The target is a peptidase M23-like protein from Archangiaceae, or possibly one domain of it: MKTAWRFNAALLVSVTTLLGGSGARADGTNPYHLEANVVSPFDYTGVVTSPAPYHHVVFGGDTSFDVAIQGMSTGGQKVWFDVRPISPATDIRGVILSGGANARVPACANGNPASGGYVVQVEVQAYHLGTWTPIGWVKYAHVDNINVNNGAVIPKAFSFATASWNYDGSCSTAPHVHMEPYNYRHYACYTNRSPFAYYDTLARVGGGRLGLQQCP

The starting binder is a nanobody, numbered sequentially along its chain: QVQLVESGGGSVQPGESLRLSCQASGRLSDLNSVAWYRQAPGKQRELVARIGDDGRTYYGDSAWGRFTISRDNTRNTVYLQMTSLNVEDTAVYYCNGIKPDVVRPSGGEAYWGRGTQVTVSS

The predicted pose of the binder on its target:
């Protein structure tokens, strides 16, 4: 289901050029407080291997957590941008802000992708009343085989990479995906749901939330 | 503390085979994976092959189809069987092991061997 649906959703992908800095978004650019559910990046049942807020505290201000596939290696498995609208938004799309195939960004500070693969930052845009509104982003780290360029516009369910087999213990110790959702206003909320199915919410972006908190 | 000791490196001619060994001082089952990395002069270190504690294997592009990683739990050793060697395989080969942190599952300790030289020359 997830794979077939996601392939169908990818049939019409347009490139939209976004001008300005790295997603220069401020409070007030989301006047309807649009939200979206960030769900599983996997086709299979997943687990949270490093939960928020502990993981968030370590990174000092952004919600972040690590996820892996339950019962099998995560390495080589598809990684999905899978973000779903919450009413009144009726659709979601992603825009690749950084780390696309044309300008890959190593995930580890040592700059070597053999230590932990790459990281991709995808802006979340919500559709409401004829307008696409940027409401946050999700970073997906420890990925390889990135199939989108910076500036690409992707649909709400799109496989853009695979989970990396590259980990040497310096910044990644096992096959997993590090996720950093951000809602532009403040911190994204988190669920720590574990195990989780492909449709379970892991975080929400957008809205008017303040501070670190579990999703209501 | 785990120590990893590589052996089996040496000089060979193109087309020949070589088997590398990585012996762990502790139980191999304490490591969630063991990998072979290599570093040629002037290049970044790259992943050659990995074997997990579940027996699943992965091969980097440079090794695919030519190399086989395996482990022998009775000898506490991981092997890299290399065939059809060519001059581009000349490098220091390193064994890497990761011991998961039982307190912080996302953490872990990395152990590296000192490396074994493989030289392929005509």
């Amino acid at each position: 289901m997830k794979t077939a649906w996601r392939f169908n959703a990818a049939l019409l992908v347009s490139v939209t050029t976004l001008l300005g800095g790295s997603g220069a978004r401020a409070d007030g650019t989301n006047p309807y407080h649009l939200e979206a559910n960030v769900v599983s990046p996997f086709d299979y049942t997943g687990v949270v291997t490093s939960p928020a807020p502990y993981h968030h505290v370590v990174f000092g201000g952004d919600t972040s957590f690590d996820v892996a596939i339950q019962g099998m290696s995560t390495g080589g498995q598809k990684v999905w941008f899978d973000v779903r609208p919450i009413s009144p938004a009726t659709d979601i799309r992603g825009v690749i802000l950084s780390g696309g195939a044309n300008a890959r960004v190593p995930a580890c500070a040592n700059g070597n992708p053999a230590s932990g693969g790459y990281v991709v930052q995808v802006e979340v845009q919500a559709y409401h009343l004829g307008t696409w509104t940027p409401i946050g982003w999700v970073k997906y780290a420890h990925v390889d085989n990135i199939n989108v360029n910076n500036g690409a516009v992707i649909p709400k369910a799109f496989s853009f990479a695979t989970a990396s087999w590259n980990y040497d213990g310096s910044c990644s110790t096992a096959p997993h995906v590090h996720m950093e959702p951000y809602n532009y206003r403040h911190y994204a909320c988190y669920t720590n749901r574990s195990p989780f199915a492909y449709y379970d919410t892991l975080a929400r972006v957008g809205g008017g939330r303040l501070g670190l908190q579990q999703c209501p | 503390q785990v120590q990893l000791v590589e052996s089996g490196g040496g000089s060979v001619q193109p087309g020949e085979s070589l088997r590398l060994s990585c012996q762990a001082s502790g139980r191999l089952s304490d490591l969630n994976s063991v990998a072979w990395y290599r570093q040629a002069p002037g290049k970044q270190r790259e992943l050659v092959a990995r074997i997990g504690d579940d027996g699943r294997t992965y091969y980097g592009d440079s090794a695919w189809g030519r190399f086989t990683i395996s482990r022998d739990n009775t000898r506490n050793t991981v092997y890299l069987q290399m065939t059809s060697l060519n001059v581009e395989d000349t490098a220091v080969y390193y064994c890497n092991g990761i011991k998961p942190d039982v307190v912080r599952p996302s953490g872990g300790e990395a152990y590296w061997g000192r490396g074994t030289q493989v030289t392929v020359s005509s």

Every structure and binding effect described here comes from prediction, and none has been measured.

We begin with I98R, in the binder's CDR3, and predicted binding is far weaker than for the starting design. Ile98 rests against the target's Tyr167, Asp168 and Thr173, whereas the arginine variant cannot be placed on the target with confidence. You might expect a positive charge to do well beside an aspartate, but this spot probably suits a compact, nonpolar side chain better than a long, charged one. We keep the isoleucine.

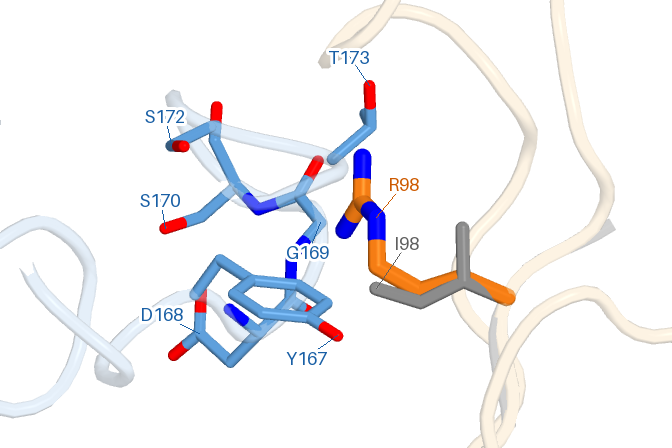
I98R laid onto the earlier design's pose near Tyr167, Asp168 and Thr173, with the old side chain gray, the new one orange and the target's residues blue. Throughout, dashed lines are the polar contacts of just the one model drawn; the text goes by what most predictions agree on, which may be fewer bonds.

Now take R50G, in CDR2, which is expected to reduce affinity sharply. The binder's Arg50 forms hydrogen bonds with the target backbone at Trp165 and Tyr167, and also lies against Tyr167. Glycine has no side chain to do either job, which plausibly explains why no reliable complex emerges. Arg50 stays.

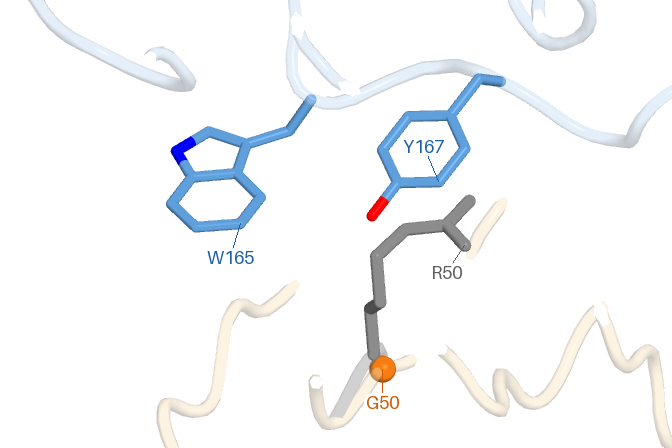
R50G laid onto the earlier pose, with the target's Trp165 and Tyr167.

Over in CDR1, S33H is predicted to be very damaging. The binder's Ser33 only grazes the target's Tyr167, and with histidine the binding mode becomes uncertain. A light contact need not mean spare room: the imidazole ring may simply be too large here. We leave this mutation behind.

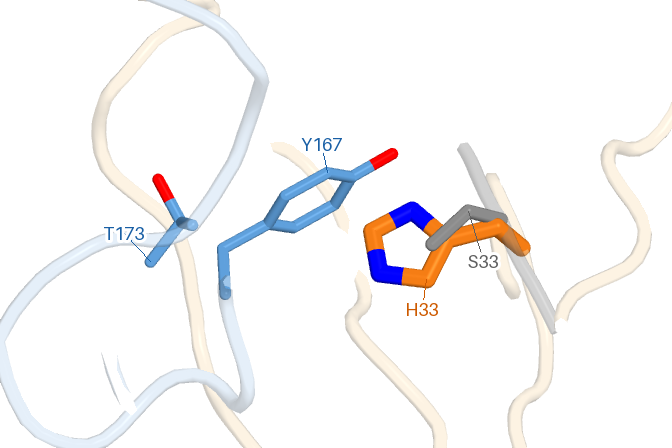
S33H beside the target's Tyr167 and Thr173.

With S106M and A110L together in CDR3, the nanobody is predicted to bind much more weakly. Originally, the backbone of Ser106 hydrogen-bonds to the target's Thr173, and Ala110 sits against the target's Gly169. The variant has no convincing placement. Both new side chains are bulkier and could crowd the interface, but we cannot tell which is responsible, and neither is kept.

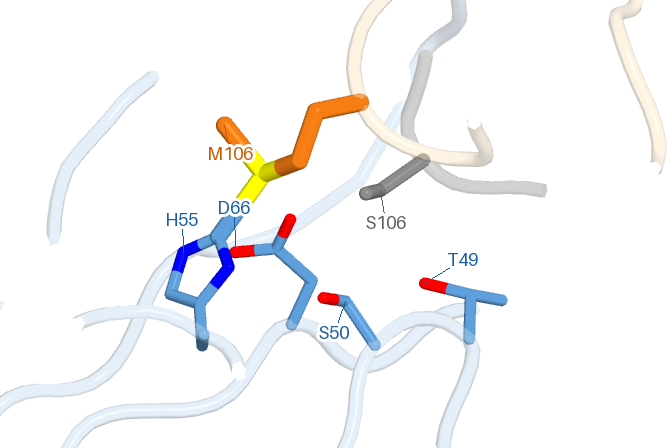
S106M with the target's Thr49, Ser50, His55 and Asp66.

Back in CDR2, G52I is expected to enhance affinity. Gly52 has no consistent contact with the target, while Ile52 settles against the target's Trp165. The binder's Arg56 also picks up a contact with the target's Ser73. A branched hydrocarbon is a natural partner for an indole ring, and covering that nonpolar surface is the likely source of the gain. This becomes the best design so far, and we build on it.

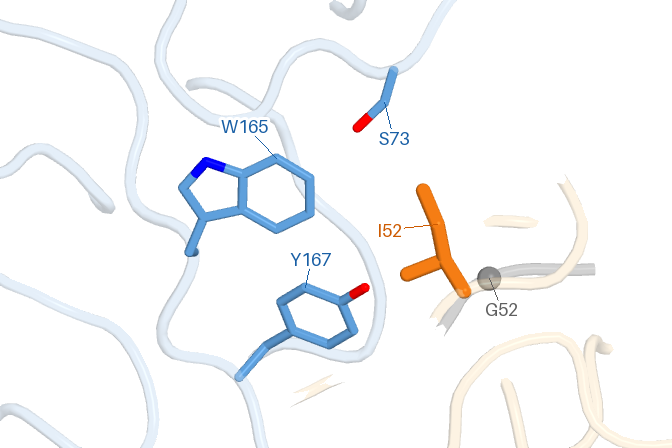
G52I with the target's Ser73, Trp165 and Tyr167.

G108S, in CDR3, is predicted to be harmless, leaving binding about level with the best design so far. Gly108 just brushes the target's Thr173, and serine makes fuller contact with it. Meanwhile the binder's Ser106 loses its backbone hydrogen bond to Thr173 and comes to lie against the target's Phe59. The gains and the loss may roughly cancel, and the mutation is not carried forward.

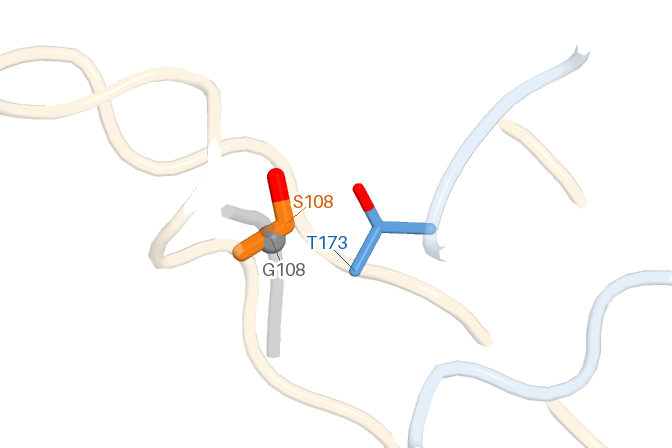
G108S next to the target's Thr173.

Consider R50K, for which predicted binding is much weaker. Lysine preserves the positive charge, yet the arginine's hydrogen bonds to the target backbone at Trp165 and Tyr167 give way to a complex that cannot be modelled reliably. So charge alone does not seem to be enough. Arginine's flat guanidinium group spreads its hydrogen-bond donors widely and can lie against an aromatic ring, a geometry that lysine's amine cannot copy. Again we retain Arg50.

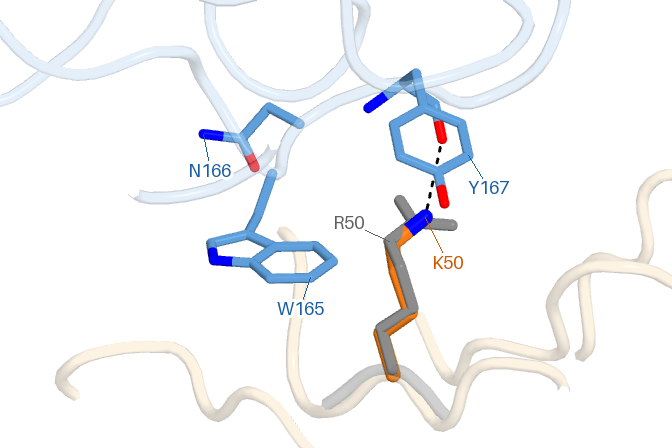
R50K with the target's Trp165, Asn166 and Tyr167.

The mutation S33M is predicted to be highly harmful. In the best design so far, the binder's Ser33 is in firm contact with the target's Tyr167, and methionine leaves the placement of the nanobody unresolved. Methionine is flexible and often gets along with aromatic rings, so its failure, alongside histidine's, suggests a shortage of space. The serine remains.

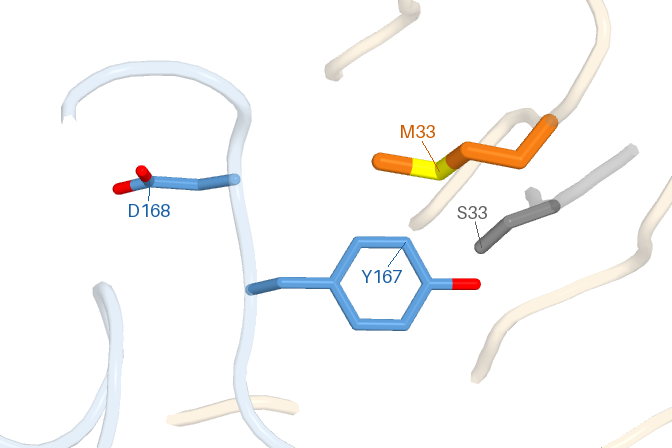
S33M near the target's Tyr167 and Asp168.

Next we pair N96G with I98P in CDR3, and the combination is expected to reduce affinity greatly. The binder's Asn96 lies against the target's Asp168 and hydrogen-bonds to its backbone, while Ile98 touches Tyr167, Asp168 and Thr173. No trustworthy complex is found for the variant. Glycine removes the amide side chain, and proline both shortens the nonpolar reach and constrains the backbone. Either could be enough, and both are dropped.

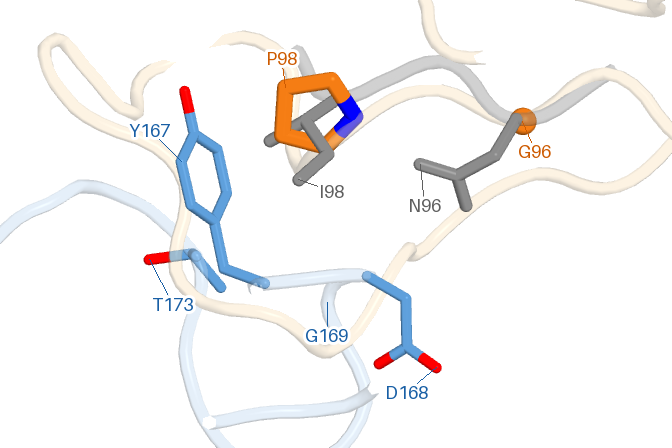
I98P and N96G laid onto the earlier pose, with the target's Tyr167, Asp168, Gly169 and Thr173.

A variant carrying N96R and G107H, both in CDR3, is predicted to bind far more weakly. It gives up the asparagine that hydrogen-bonds to the backbone of the target's Asp168, along with a glycine that skims Thr173, and its position on the target is uncertain. Asn96 may have just the right reach for that backbone, or histidine may disturb the loop. The pair does not separate these explanations, so we set both mutations aside.

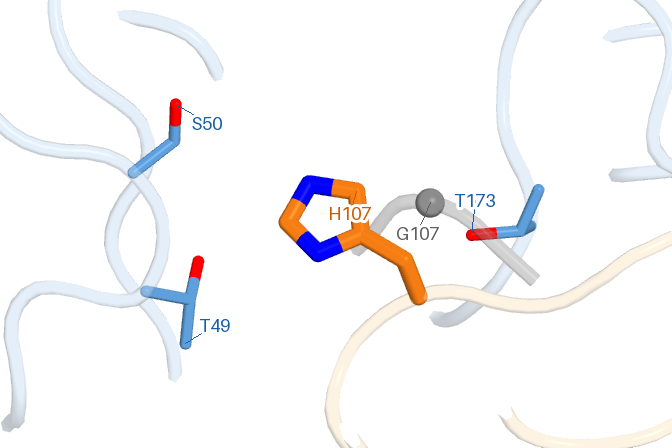
G107H laid onto the earlier pose, near the target's Thr49, Ser50 and Thr173.

Combining R50N in CDR2 with R104K in CDR3 is predicted to be severely damaging, and neither is adopted. Arg50 is hydrogen-bonded to the target backbone at Trp165 and Tyr167, while Arg104 has only a glancing contact with the target's Tyr54. The variant yields no dependable complex. Given the single mutations at position 50, I suspect the short asparagine, although R104K is never tested alone.

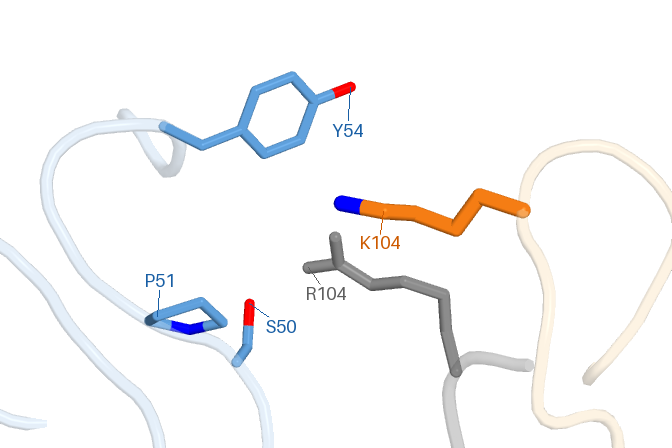
R104K laid onto the earlier pose, with the target's Ser50, Pro51 and Tyr54.

With S33I in CDR1, predicted binding is again far weaker. Serine's contact with the target's Tyr167 is replaced by no clear binding mode at all. We have now seen a ring, a flexible chain and a branched chain fail here. What they share is being larger than serine, which points to a size limit, though all three also lack its hydroxyl. Ser33 stays in place.

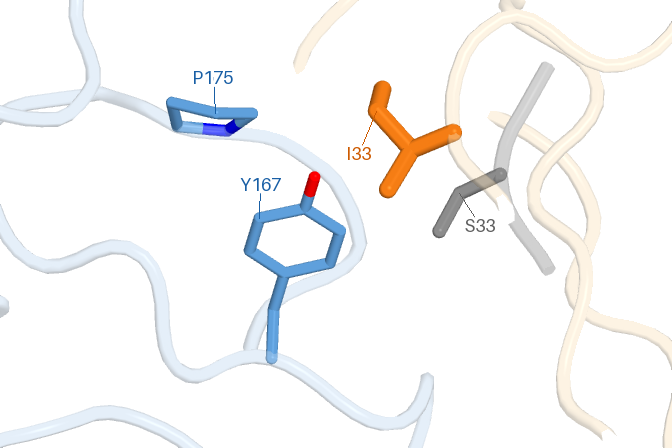
S33I with the target's Tyr167 and Pro175.

R50T in CDR2 together with I98D in CDR3 is predicted to be very harmful. The binder's Arg50 and Ile98 both bear on the target's Tyr167, and without them the complex cannot be confidently modelled. Threonine is probably too short for the arginine's hydrogen bonds, and aspartate would bring a negative charge close to the target's Asp168. We cannot divide the blame, and we keep neither.

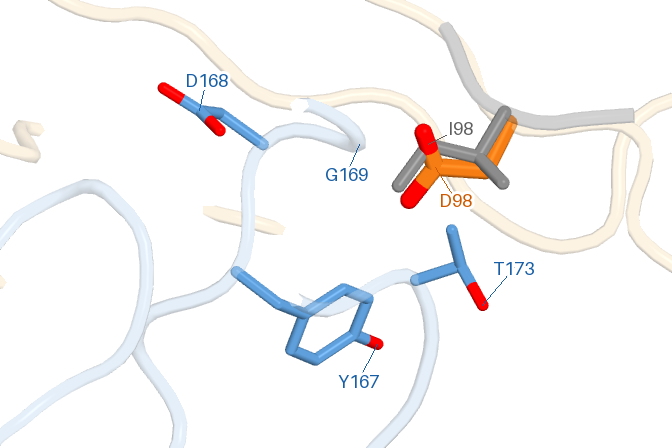
I98D laid onto the earlier pose, with the target's Tyr167, Asp168, Gly169 and Thr173.

Turning to R56F in CDR2, we have a variant that is predicted to bind more tightly. Arg56 leans on the target's Ser73, whereas Phe56 meets the target's Trp165, joining the binder's Ile52 and Tyr58 around that residue. The binder's Ser33 loses its close contact with Tyr167, evidently at an affordable cost. An aromatic ring against the indole probably buries more nonpolar surface than arginine does against serine. The best design so far now carries G52I and R56F.

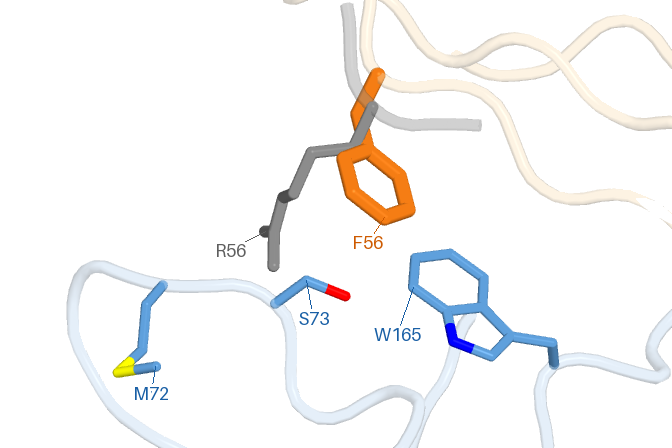
R56F with the target's Met72, Ser73 and Trp165.

V102P, in CDR3, is predicted to be tolerated, with essentially no change in binding. Neither the valine nor the proline makes a lasting contact with the target. The loop appears to accept proline's rigidity here without profiting from it, so we continue with Val102.

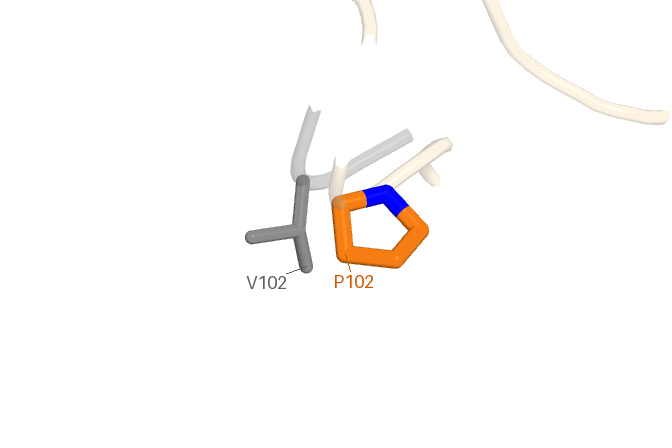
V102P, with no target residue close enough to be drawn.

When R50V in CDR2 is combined with I98V in CDR3, predicted binding is far weaker. By this stage Arg50 both lies against the target's Trp165 and Tyr167 and hydrogen-bonds to their backbone, and Ile98 still touches Tyr167, Asp168 and Thr173. The variant finds no credible placement. Losing the arginine could account for that, as it does in the single mutations, so we learn little about whether valine would serve at position 98. Both are discarded.

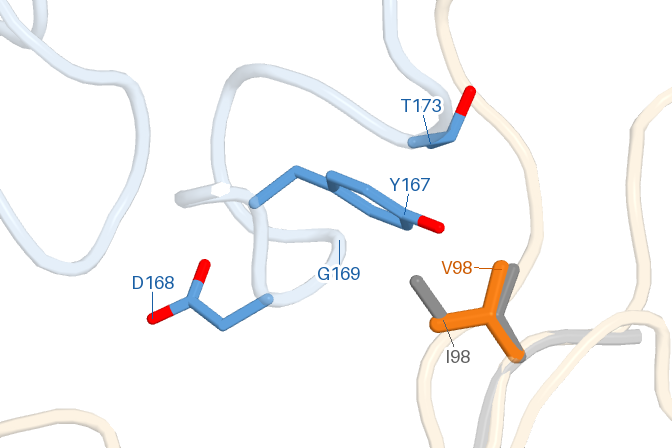
I98V laid onto the earlier pose, with the target's Tyr167, Asp168, Gly169 and Thr173.

The pair P100L and S106T, in CDR3, is predicted to be advantageous. Pro100 has no regular contact with the target, but Leu100 reaches the target's Thr173. At position 106, the serine's backbone hydrogen bond to Thr173 disappears, and threonine makes no persistent contact. Leucine against the methyl-bearing side chain of Thr173 is a plausible source of the gain, though neither mutation is tested alone, and removing a proline may also reshape the loop. We keep both.

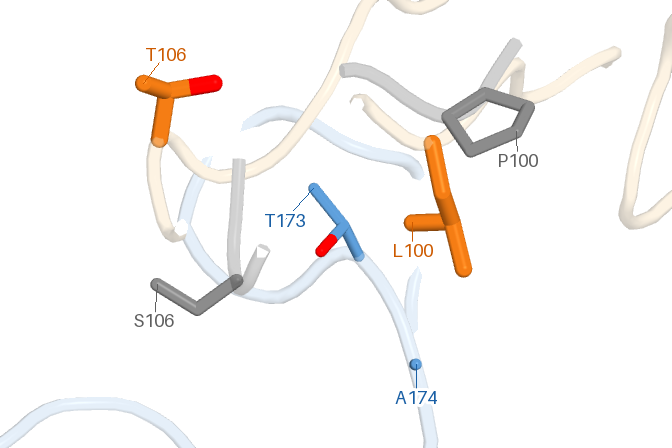
S106T and P100L with the target's Thr173 and Ala174, the old binder laid onto the new pose.

That gives us the best design overall, with G52I, R56F, P100L and S106T. Its interface is modelled with confidence, and it is predicted to bind far more tightly than the starting nanobody.

Its sequence is: QVQLVESGGGSVQPGESLRLSCQASGRLSDLNSVAWYRQAPGKQRELVARIIDDGFTYYGDSAWGRFTISRDNTRNTVYLQMTSLNVEDTAVYYCNGIKLDVVRPTGGEAYWGRGTQVTVSS

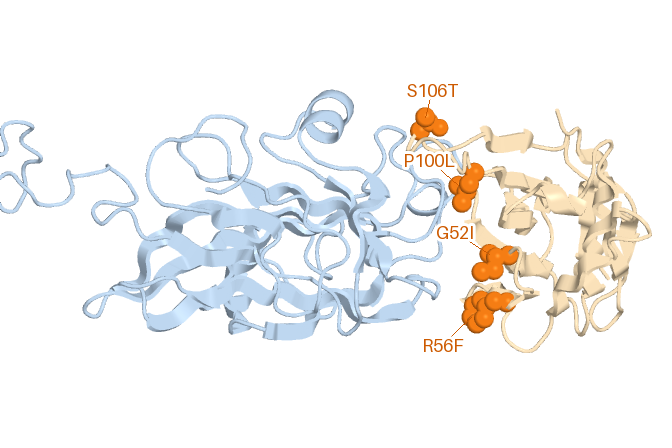
The whole final complex, with the target pale blue, the binder pale orange and the side chains that differ from the start shown as orange spheres.

So what does this target want from a binder? The predictions favor a close grip on its loop residues from Trp165 to Gly169, together with Thr173. They favor arginine at binder position 50, hydrogen-bonding to the backbone of Trp165 and Tyr167, and even lysine is no substitute. They favor compact, nonpolar Ile98 across Tyr167, Asp168, Gly169 and Thr173. Asn96, bonded to the backbone of Asp168, and Ala110, against Gly169, also look worth keeping, though each is only mutated as part of a pair.

The nanobody's framework, which no variant alters, supplies much of the remaining modelled interface. Tyr37 hydrogen-bonds to the target backbone at Ala114 and Tyr167, Arg45 forms a salt bridge with Asp168, and Trp112 rests against that same aspartate. Gln44 and Arg45 engage the target around Gly111 and Asn112, and Leu47 touches Asn166.

The predicted gains come where new nonpolar contacts are added around this core: Ile52 and Phe56 join Tyr58 on the target's Trp165, and Leu100, introduced with Thr106, meets Thr173. Binder positions 102 and 108 accept the mutations tried, without benefit, and the backbone hydrogen bond from position 106 appears dispensable. The predictions argue against replacing Arg50, putting a charge at position 98 or enlarging Ser33. They favor leaving that core intact and covering the nonpolar target surface beside it.